Side-chain swaps in a nanobody against a Sphingomonas lysozyme

The target is a lysozyme from an unclassified Sphingomonas, possibly a single domain of the full protein. Its site is a group of helices and an adjoining loop, where charged and polar side chains surround a small leucine patch. The binder is a 114-residue nanobody. Every structure and binding effect described here is computed, not measured.

Target sequence: MIDISHYQEQVADWAAVKRAGIVAVVHKATEGGDWTDENYKRRKHEIKEAGLLWGAYHFAGKSADGTLQAQHFLDFAKPEDNDLIAFDCERYGVFKQMEEFCLEIHRQLNRWPVIYGRHRLRLVMKGNGSSPVTKGEAI

Starting nanobody: QVQLVESGGGLVQVGGSLRLSCVVSGSDFSRSSIGWYRQAPGKRREMVADIDRNGDTDYAGSVKGRFTISRDNAKKTSYLQMNNVKPEDTGVYYCRLFNGRFYWGQGTQVTVSS

In silico complex, binder last:
């Protein structure tokens, strides 16, 4: 699985990526309350046509609430039933924002996003093990 | 209350054409995006086409060049023109609206016969 954003525009041969053993691509769709990735729609079709699994992720905004960020993500990314959905809190995001995002995705799609944040995810999750999001196995 | 009603489904021969309609009520249609999805028996529901409030379209690779999505804001209606249909186009076609929340229609059956 590889993570792609608009800054990686030089990837042109998805068949070669698949032959290298990659099975899925998780691509940035949105950030914060209003930013969208200009390559998202084109790459979604290219990658799906190559037979790779598709995922979309939202990059946490500095100050936008999680419900509005989820609505922005859904409006643009329009994930399909078998697409991976991820919330990236690697740079920003606090537990409340993450919880709101996950609950809104679940409310609308009956699905839970994967949470990505490396070591910052540990800080975001600290002391929040009793939340319905964490008990509902948000991963 | 938001309601979506699909119509225009039915039996169509391979290579033929069919036009689906989705009439929306109870929503500000002009500010919404609207899409068409389909589900074949035993398969996952998949995106077919989408059109946003600005008229920008997006198509699944399997239908690009054969299907055309459009919208008429005055009639609160989306159309899916299906041309040169193939057996794999058989399934239940659903209209989906997004205006901050997702709303789904009940679906209309399309069956492609040889």
């Amino acid at each position: 699985m590889i993570d792609i954003s608009h800054y990686q525009e030089q990837v042109a041969d998805w068949a070669a990526v698949k032959r290298a053993g990659i099975v899925a691509v998780v691509h940035k769709a949105t950030e914060g309350g209003d930013w969208t990735d200009e390559n998202y729609k084109r790459r979604k079709h290219e990658i799906k046509e190559a037979g790779l699994l598709w995922g979309a992720y939202h990059f946490a905004g500095k100050s936008a609430d999680g419900t509005l960020q989820a609505q922005h993500f859904l409006d643009f990314a329009k994930p399909e039933d078998n697409d991976l959905i991820a919330f990236d809190c690697e740079r920003y995001g606090v537990f409340k924002q993450m919880e709101e995002f996950c609950l809104e995705i679940h409310r609308q799609l009956n699905r839970w996003p994967v949470i990505y944040g490396r070591h910052r995810l540990r800080l975001v999750m600290k002391g929040n093990g009793s939340s319905p999001v964490t008990k509902g196995e948000a991963i | 209350q938001v309601q979506l009603v699909e119509s225009g489904g039915g039996l169509v021969q391979v290579g033929g054409s069919l036009r689906l309609s989705c009439v929306v009520s109870g929503s500000d249609f002009s500010r919404s995006s609207i899409g068409w999805y389909r589900q074949a028996p035993g398969k996952r529901r998949e995106m077919v086409a989408d059109i946003d409030r600005n008229g920008d379209t997006d198509y699944a690779g399997s239908v690009k060049g054969r299907f055309t999505i459009s919208r008429d804001n005055a009639k609160k209606t989306s159309y899916l023109q299906m041309n040169n249909v193939k057996p794999e186009d058989t399934g239940v076609y659903y209209c989906r609206l997004f205006n901050g929340r997702f709303y789904w229609g009940q679906g209309t059956q399309v069956t492609v016969s040889s």

Numbering runs sequentially along each chain, not by an antibody scheme. At the start, the binder's CDR3 lies against target Q71, L74, D75 and R107 to L109, its CDR2 meets target H45 and K78, and its framework touches the loop at target E80 to N82. Each mutant is built on the best design so far, called the baseline, and every swap is in the binder.

1. N99S shortens a CDR3 residue that has no stable contact with the target. Predicted binding is on a par with the baseline, which stays as it is. S99 is no more engaged than the asparagine. Elsewhere, binder S33 gains hydrogen bonds to target D75 and K78, the binder's G100 backbone bonds to target Q71, and binder R101 stops packing on target R107, with no clear net effect.

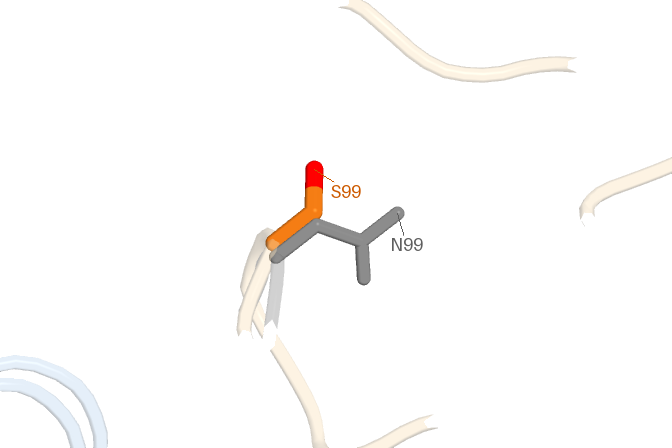
N99S, with no target residue near enough to draw; close-ups show the old side chain in gray, the new one in orange and target residues in blue. Each close-up shows one of several predicted models, with close polar atoms joined by dashes; the text counts only contacts that most of the models share.

2. F98K puts a charge in place of a CDR3 ring that rests on target Q71, L74 and D75. The model suggests far lower affinity, and the swap is dropped. The mutant has no reliable bound arrangement. A flexible lysine probably cannot replace the broad nonpolar face that covers target L74, even with an aspartate nearby.

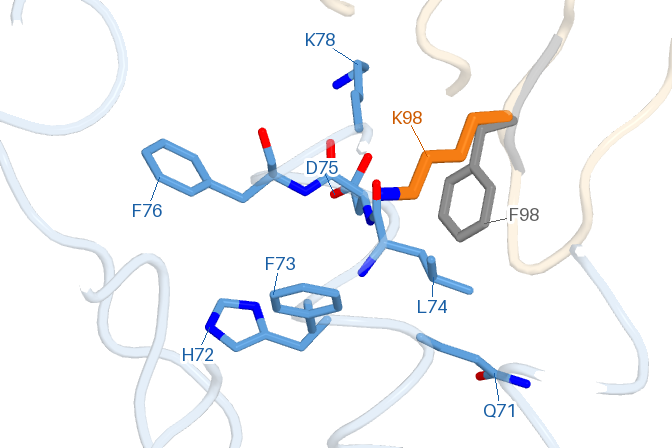
F98K beside target Q71 to F76 and K78.

3. S33Y enlarges a CDR1 serine that only grazes target D75 and K78. With this swap, predicted affinity falls steeply, so the serine stays. The model cannot place the mutant with confidence. Light contact need not mean spare room, and the ring may crowd these charged target residues.

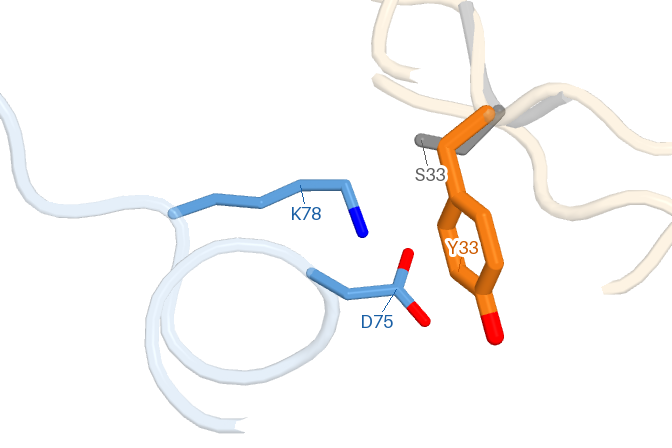
S33Y beside target D75 and K78.

4. Y59L changes a CDR2 residue whose backbone hydrogen-bonds to target H45. The predicted result is a gain in binding, and this mutant becomes the baseline. L59 makes the same backbone bond, so the contacts do not explain the improvement.

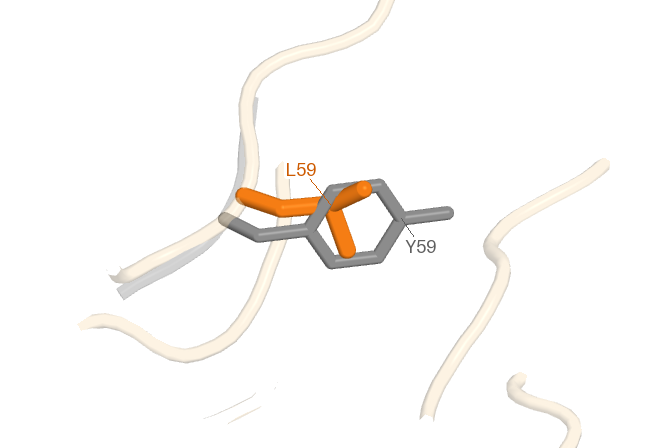
Y59L, with no target residue near enough to draw.

5. D58T removes a CDR2 carboxylate that, in the current baseline, packs against target K41 and H45, hydrogen-bonds to that histidine and forms a salt bridge with target K44. Modelled affinity ends up much lower, and the aspartate is kept. No convincing complex emerges. Threonine is neutral and branches close to the backbone, so it likely matches this basic patch poorly in both charge and shape.

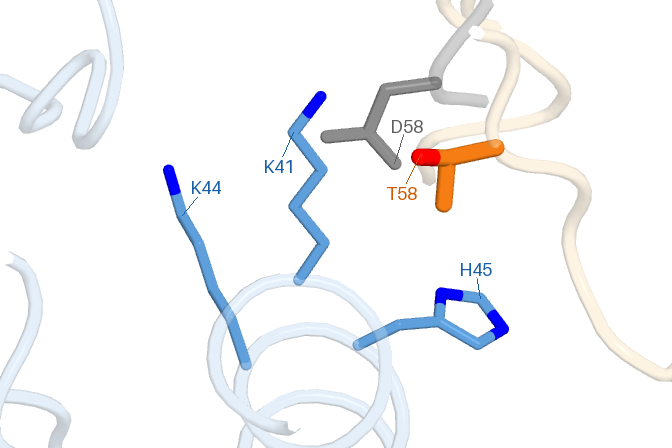
D58T beside target K41, K44 and H45.

6. D52E/R101N lengthens a CDR2 acid that has no lasting target contact and replaces a CDR3 arginine pressed against the like-charged target R107. Predicted affinity climbs, and both swaps enter the baseline. E52 forms salt bridges with target K41 and K78, though it also nears the acidic target D75, while N101 hydrogen-bonds to target R107. Binder M47 now packs on target H45 and binder R96 on target K78, and binder D58 loses its bridge to target K44. Longer reach and relief of repulsion are both plausible causes, but this mutant cannot separate them.

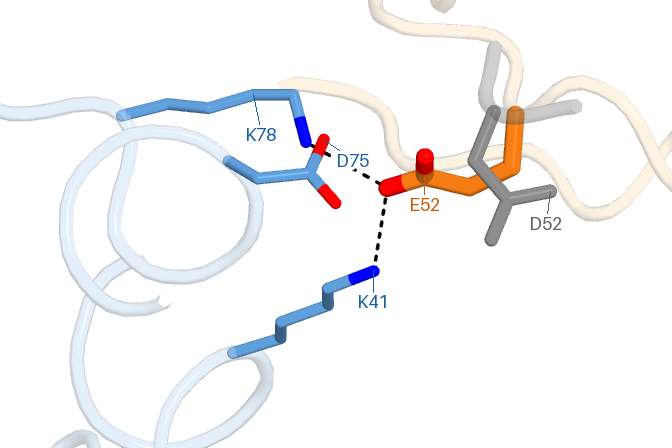
D52E beside target K41, D75 and K78.

7. G100K adds a side chain to a CDR3 glycine whose backbone hydrogen-bonds to target Q108. Computed binding shows a loss relative to the baseline, so the glycine remains. K100 keeps the backbone bond and adds no contact. The loop may depend on glycine's small size or its unusual freedom of backbone angles.

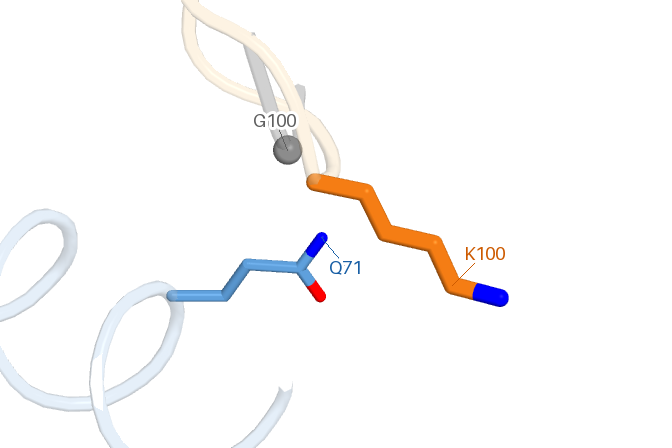
G100K beside target Q71.

8. D50Y replaces a CDR2 aspartate that packs against target K78 and forms a salt bridge with it. The model puts affinity far below the baseline's, and the swap is discarded. The nanobody docks differently, with Y50 lying against target K96 and E99 and hydrogen-bonding to the latter. Trading a small acid for a bulky ring probably spoils the original fit around target K78, and the new contacts belong to another binding mode.

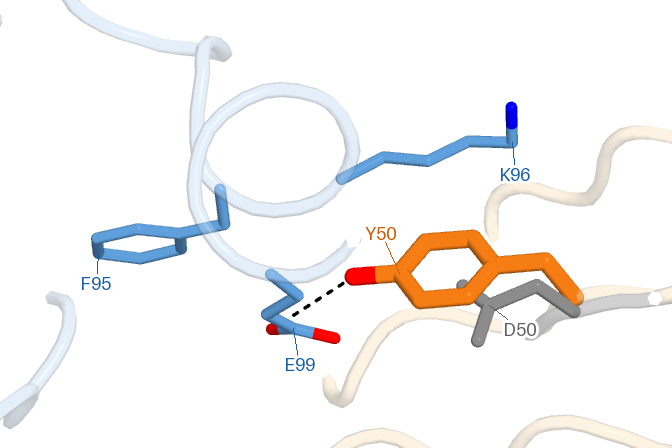
D50Y beside target F95, K96 and E99.

9. S33L tries an aliphatic side chain at the serine that brushes target D75 and K78. Expected affinity drops sharply, leaving the baseline unchanged. As with tyrosine, no dependable complex is found. Leucine probably crowds the charged pair while offering it no polar partner.

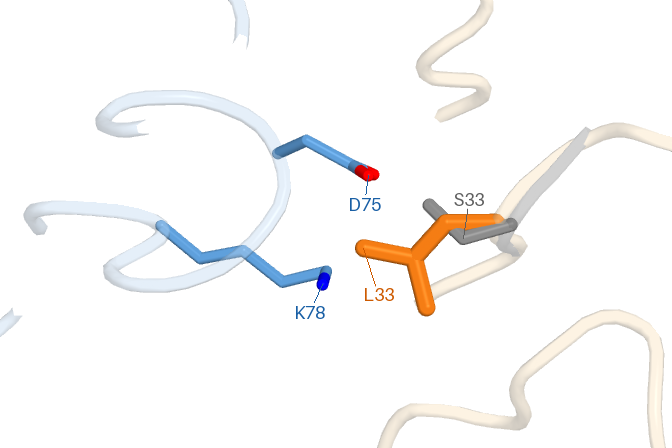
S33L beside target D75 and K78.

10. F102I trims a CDR3 ring that packs on target L74, Q108 and L109, at a position whose backbone hydrogen-bonds to target Q108. Predicted binding improves, making this the new baseline. I102 keeps the bond and the packing on target Q108 but leaves both leucines. Binder R96 also loses its close approach to the like-charged target K78. Easing that repulsion may help, as may a side chain that suits the local backbone, since the gain comes with less packing.

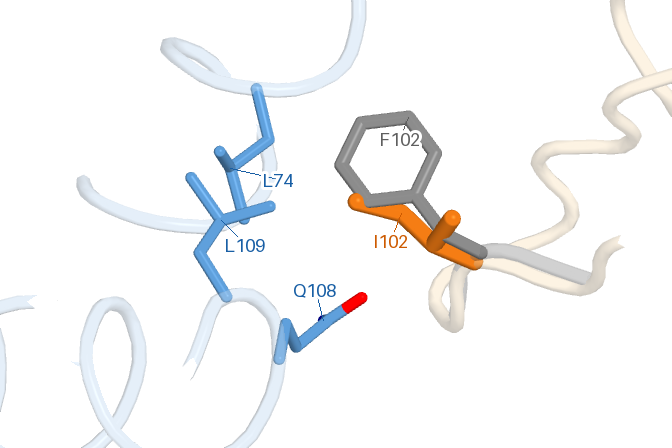
F102I beside target L74, Q108 and L109.

11. R96L/I102M changes a CDR3 arginine at the fringe of target L74 and K78, together with the isoleucine that packs and bonds at target Q108. The model suggests much weaker binding, and neither swap is kept. The mutant's position on the target is uncertain. The arginine might support the binder's own structure, or methionine might be too flexible, but the loss cannot be assigned to either.

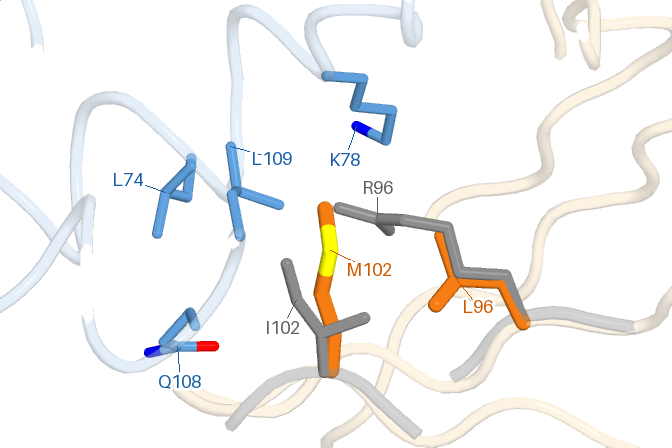
R96L/I102M beside target L74, K78, Q108 and L109.

12. E52M exchanges the glutamate that bridges target K41 and K78, near target D75, for a neutral residue of similar length. Predicted affinity falls a long way, so the glutamate stays. No trustworthy arrangement is found. Length alone seems insufficient, and attraction to the lysines likely outweighs repulsion from the aspartate.

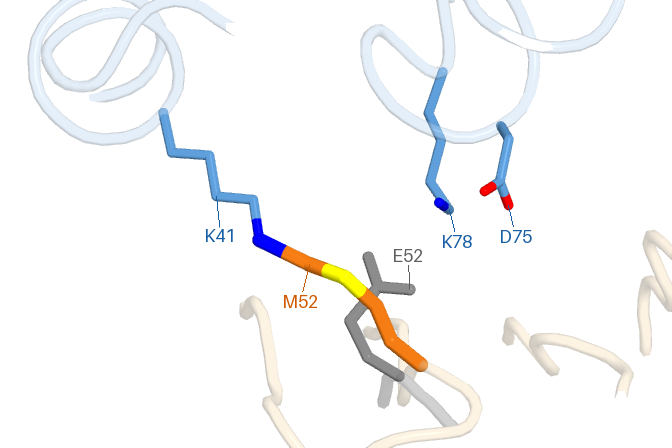
E52M beside target K41, D75 and K78.

13. L59F restores a ring at the position whose backbone bonds to target H45. The computed result is parity with the baseline, and leucine is retained. F59 keeps the backbone bond, while binder D50 loses its salt bridge to target K78 at no evident cost. A ring as such is therefore unlikely to have been the drawback of the original tyrosine. Its hydroxyl might have been, though the contacts do not show this.

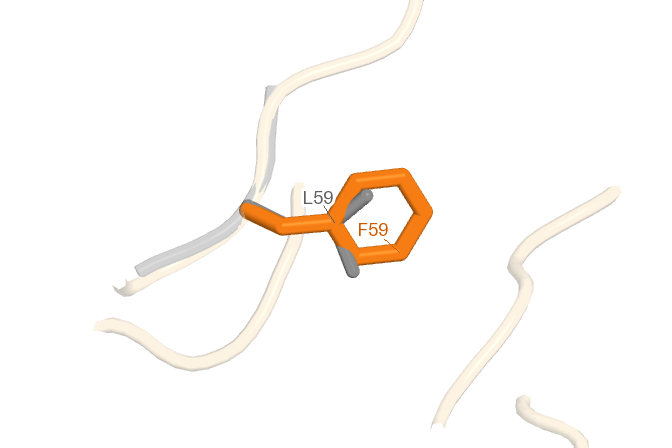
L59F, with no target residue near enough to draw.

14. G100Y places an aromatic side chain on the glycine that bonds through its backbone to target Q108. The model leaves affinity far lower than before, and the swap is set aside. Y100 preserves the bond and adds packing on target Q71. Together with the lysine result, this suggests that fitting a large side chain here costs more than an extra contact repays.

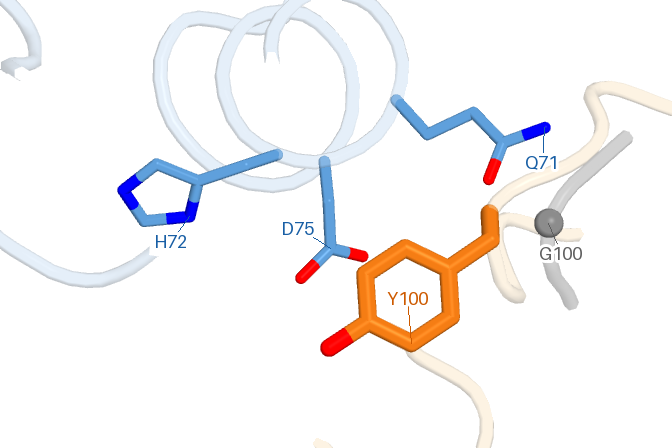
G100Y beside target Q71, H72 and D75.

15. E52L puts a branched hydrocarbon in place of the acid paired with target K41 and K78. Modelled affinity declines steeply, and the baseline stands. The model again fails to settle on a complex. Leucine, like methionine, cannot form salt bridges, which supports the inference that this position needs negative charge.

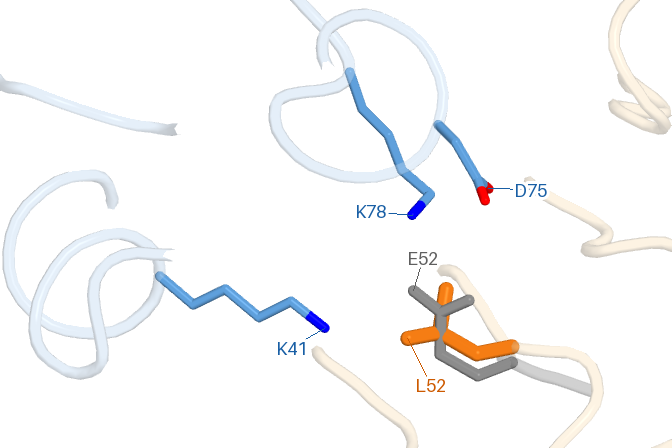
E52L beside target K41, D75 and K78.

16. S33D brings a charge to the serine at the edge of target D75 and K78. The prediction is a large loss of binding, so serine is kept. D33 packs on target K78 and forms a salt bridge with it, but sits close to the like-charged target D75. Binder D50 loses its own bridge to that lysine, binder M47 leaves target H45, and binder E52 moves away from target D75. Binder F98 gains packing on target K78, and binder I102 on target L74. The added acid probably overloads a spot already rich in carboxylates and, like the other replacements, takes more room than serine.

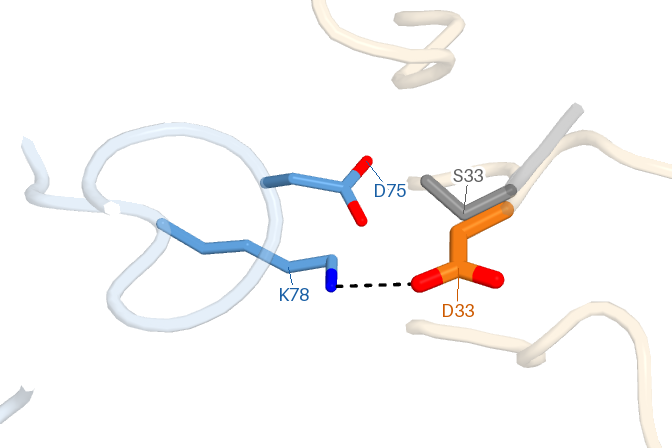
S33D beside target D75 and K78.

17. G100D/I102N changes the CDR3 residues whose backbones bond to target Q108, including the isoleucine that packs against it. The model suggests much lower affinity, and neither swap is adopted. There is no confident placement of the mutant. Losing the glycine fits the earlier results at that position, but losing the nonpolar isoleucine may matter too.

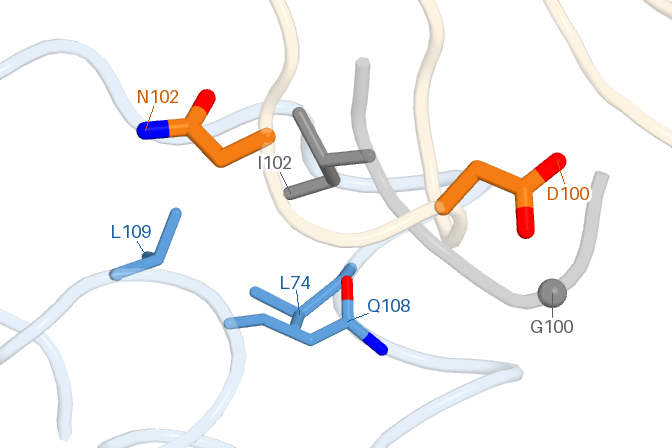
G100D/I102N beside target L74, Q108 and L109.

The best design overall is the baseline set by mutant 10, which carries D52E/Y59L/R101N/F102I. It is predicted to bind far better than the starting nanobody, and its interface is modelled with confidence.

Final nanobody: QVQLVESGGGLVQVGGSLRLSCVVSGSDFSRSSIGWYRQAPGKRREMVADIERNGDTDLAGSVKGRFTISRDNAKKTSYLQMNNVKPEDTGVYYCRLFNGNIYWGQGTQVTVSS

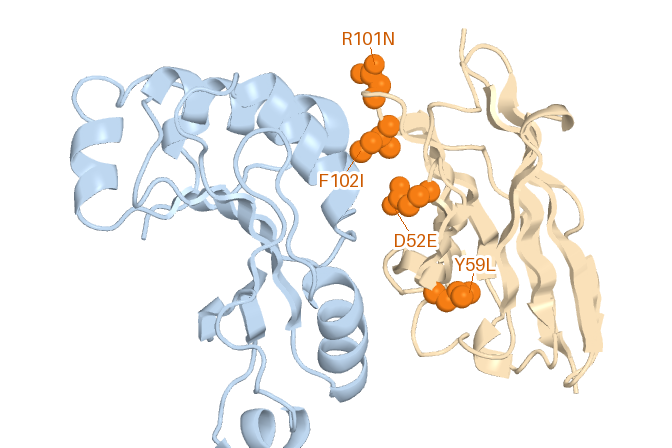
The final complex, with the target in pale blue, the binder in pale orange and the side chains that differ from the start as orange spheres.

Against this target, the predictions favor an acidic CDR2 facing the basic residues: binder D50 at target K78, E52 reaching target K41 and K78, and D58 at target K41 and H45. Binder position 59 bonds through its backbone and accepts leucine or phenylalanine. In CDR3, they favor the F98 ring over target L74, glycine at 100 and isoleucine at 102, the last two bonding through their backbones to target Q108. Neutral N101 opposite target R107 looks suitable, although it was tested only alongside D52E.

Other modelled contacts were never varied, so their importance is untested. Binder R44, R45 and M47 hold the loop at target E80 to N82, binder R53 pairs with target D75, and the binder's G61 backbone bonds to target E49.

The predictions argue against neutral replacements for the CDR2 acids, a charge in place of F98, a large side chain at binder position 100, and added bulk or negative charge at binder S33. On this surface, they favor matched charges and compact side chains in tight places over simply adding contacts.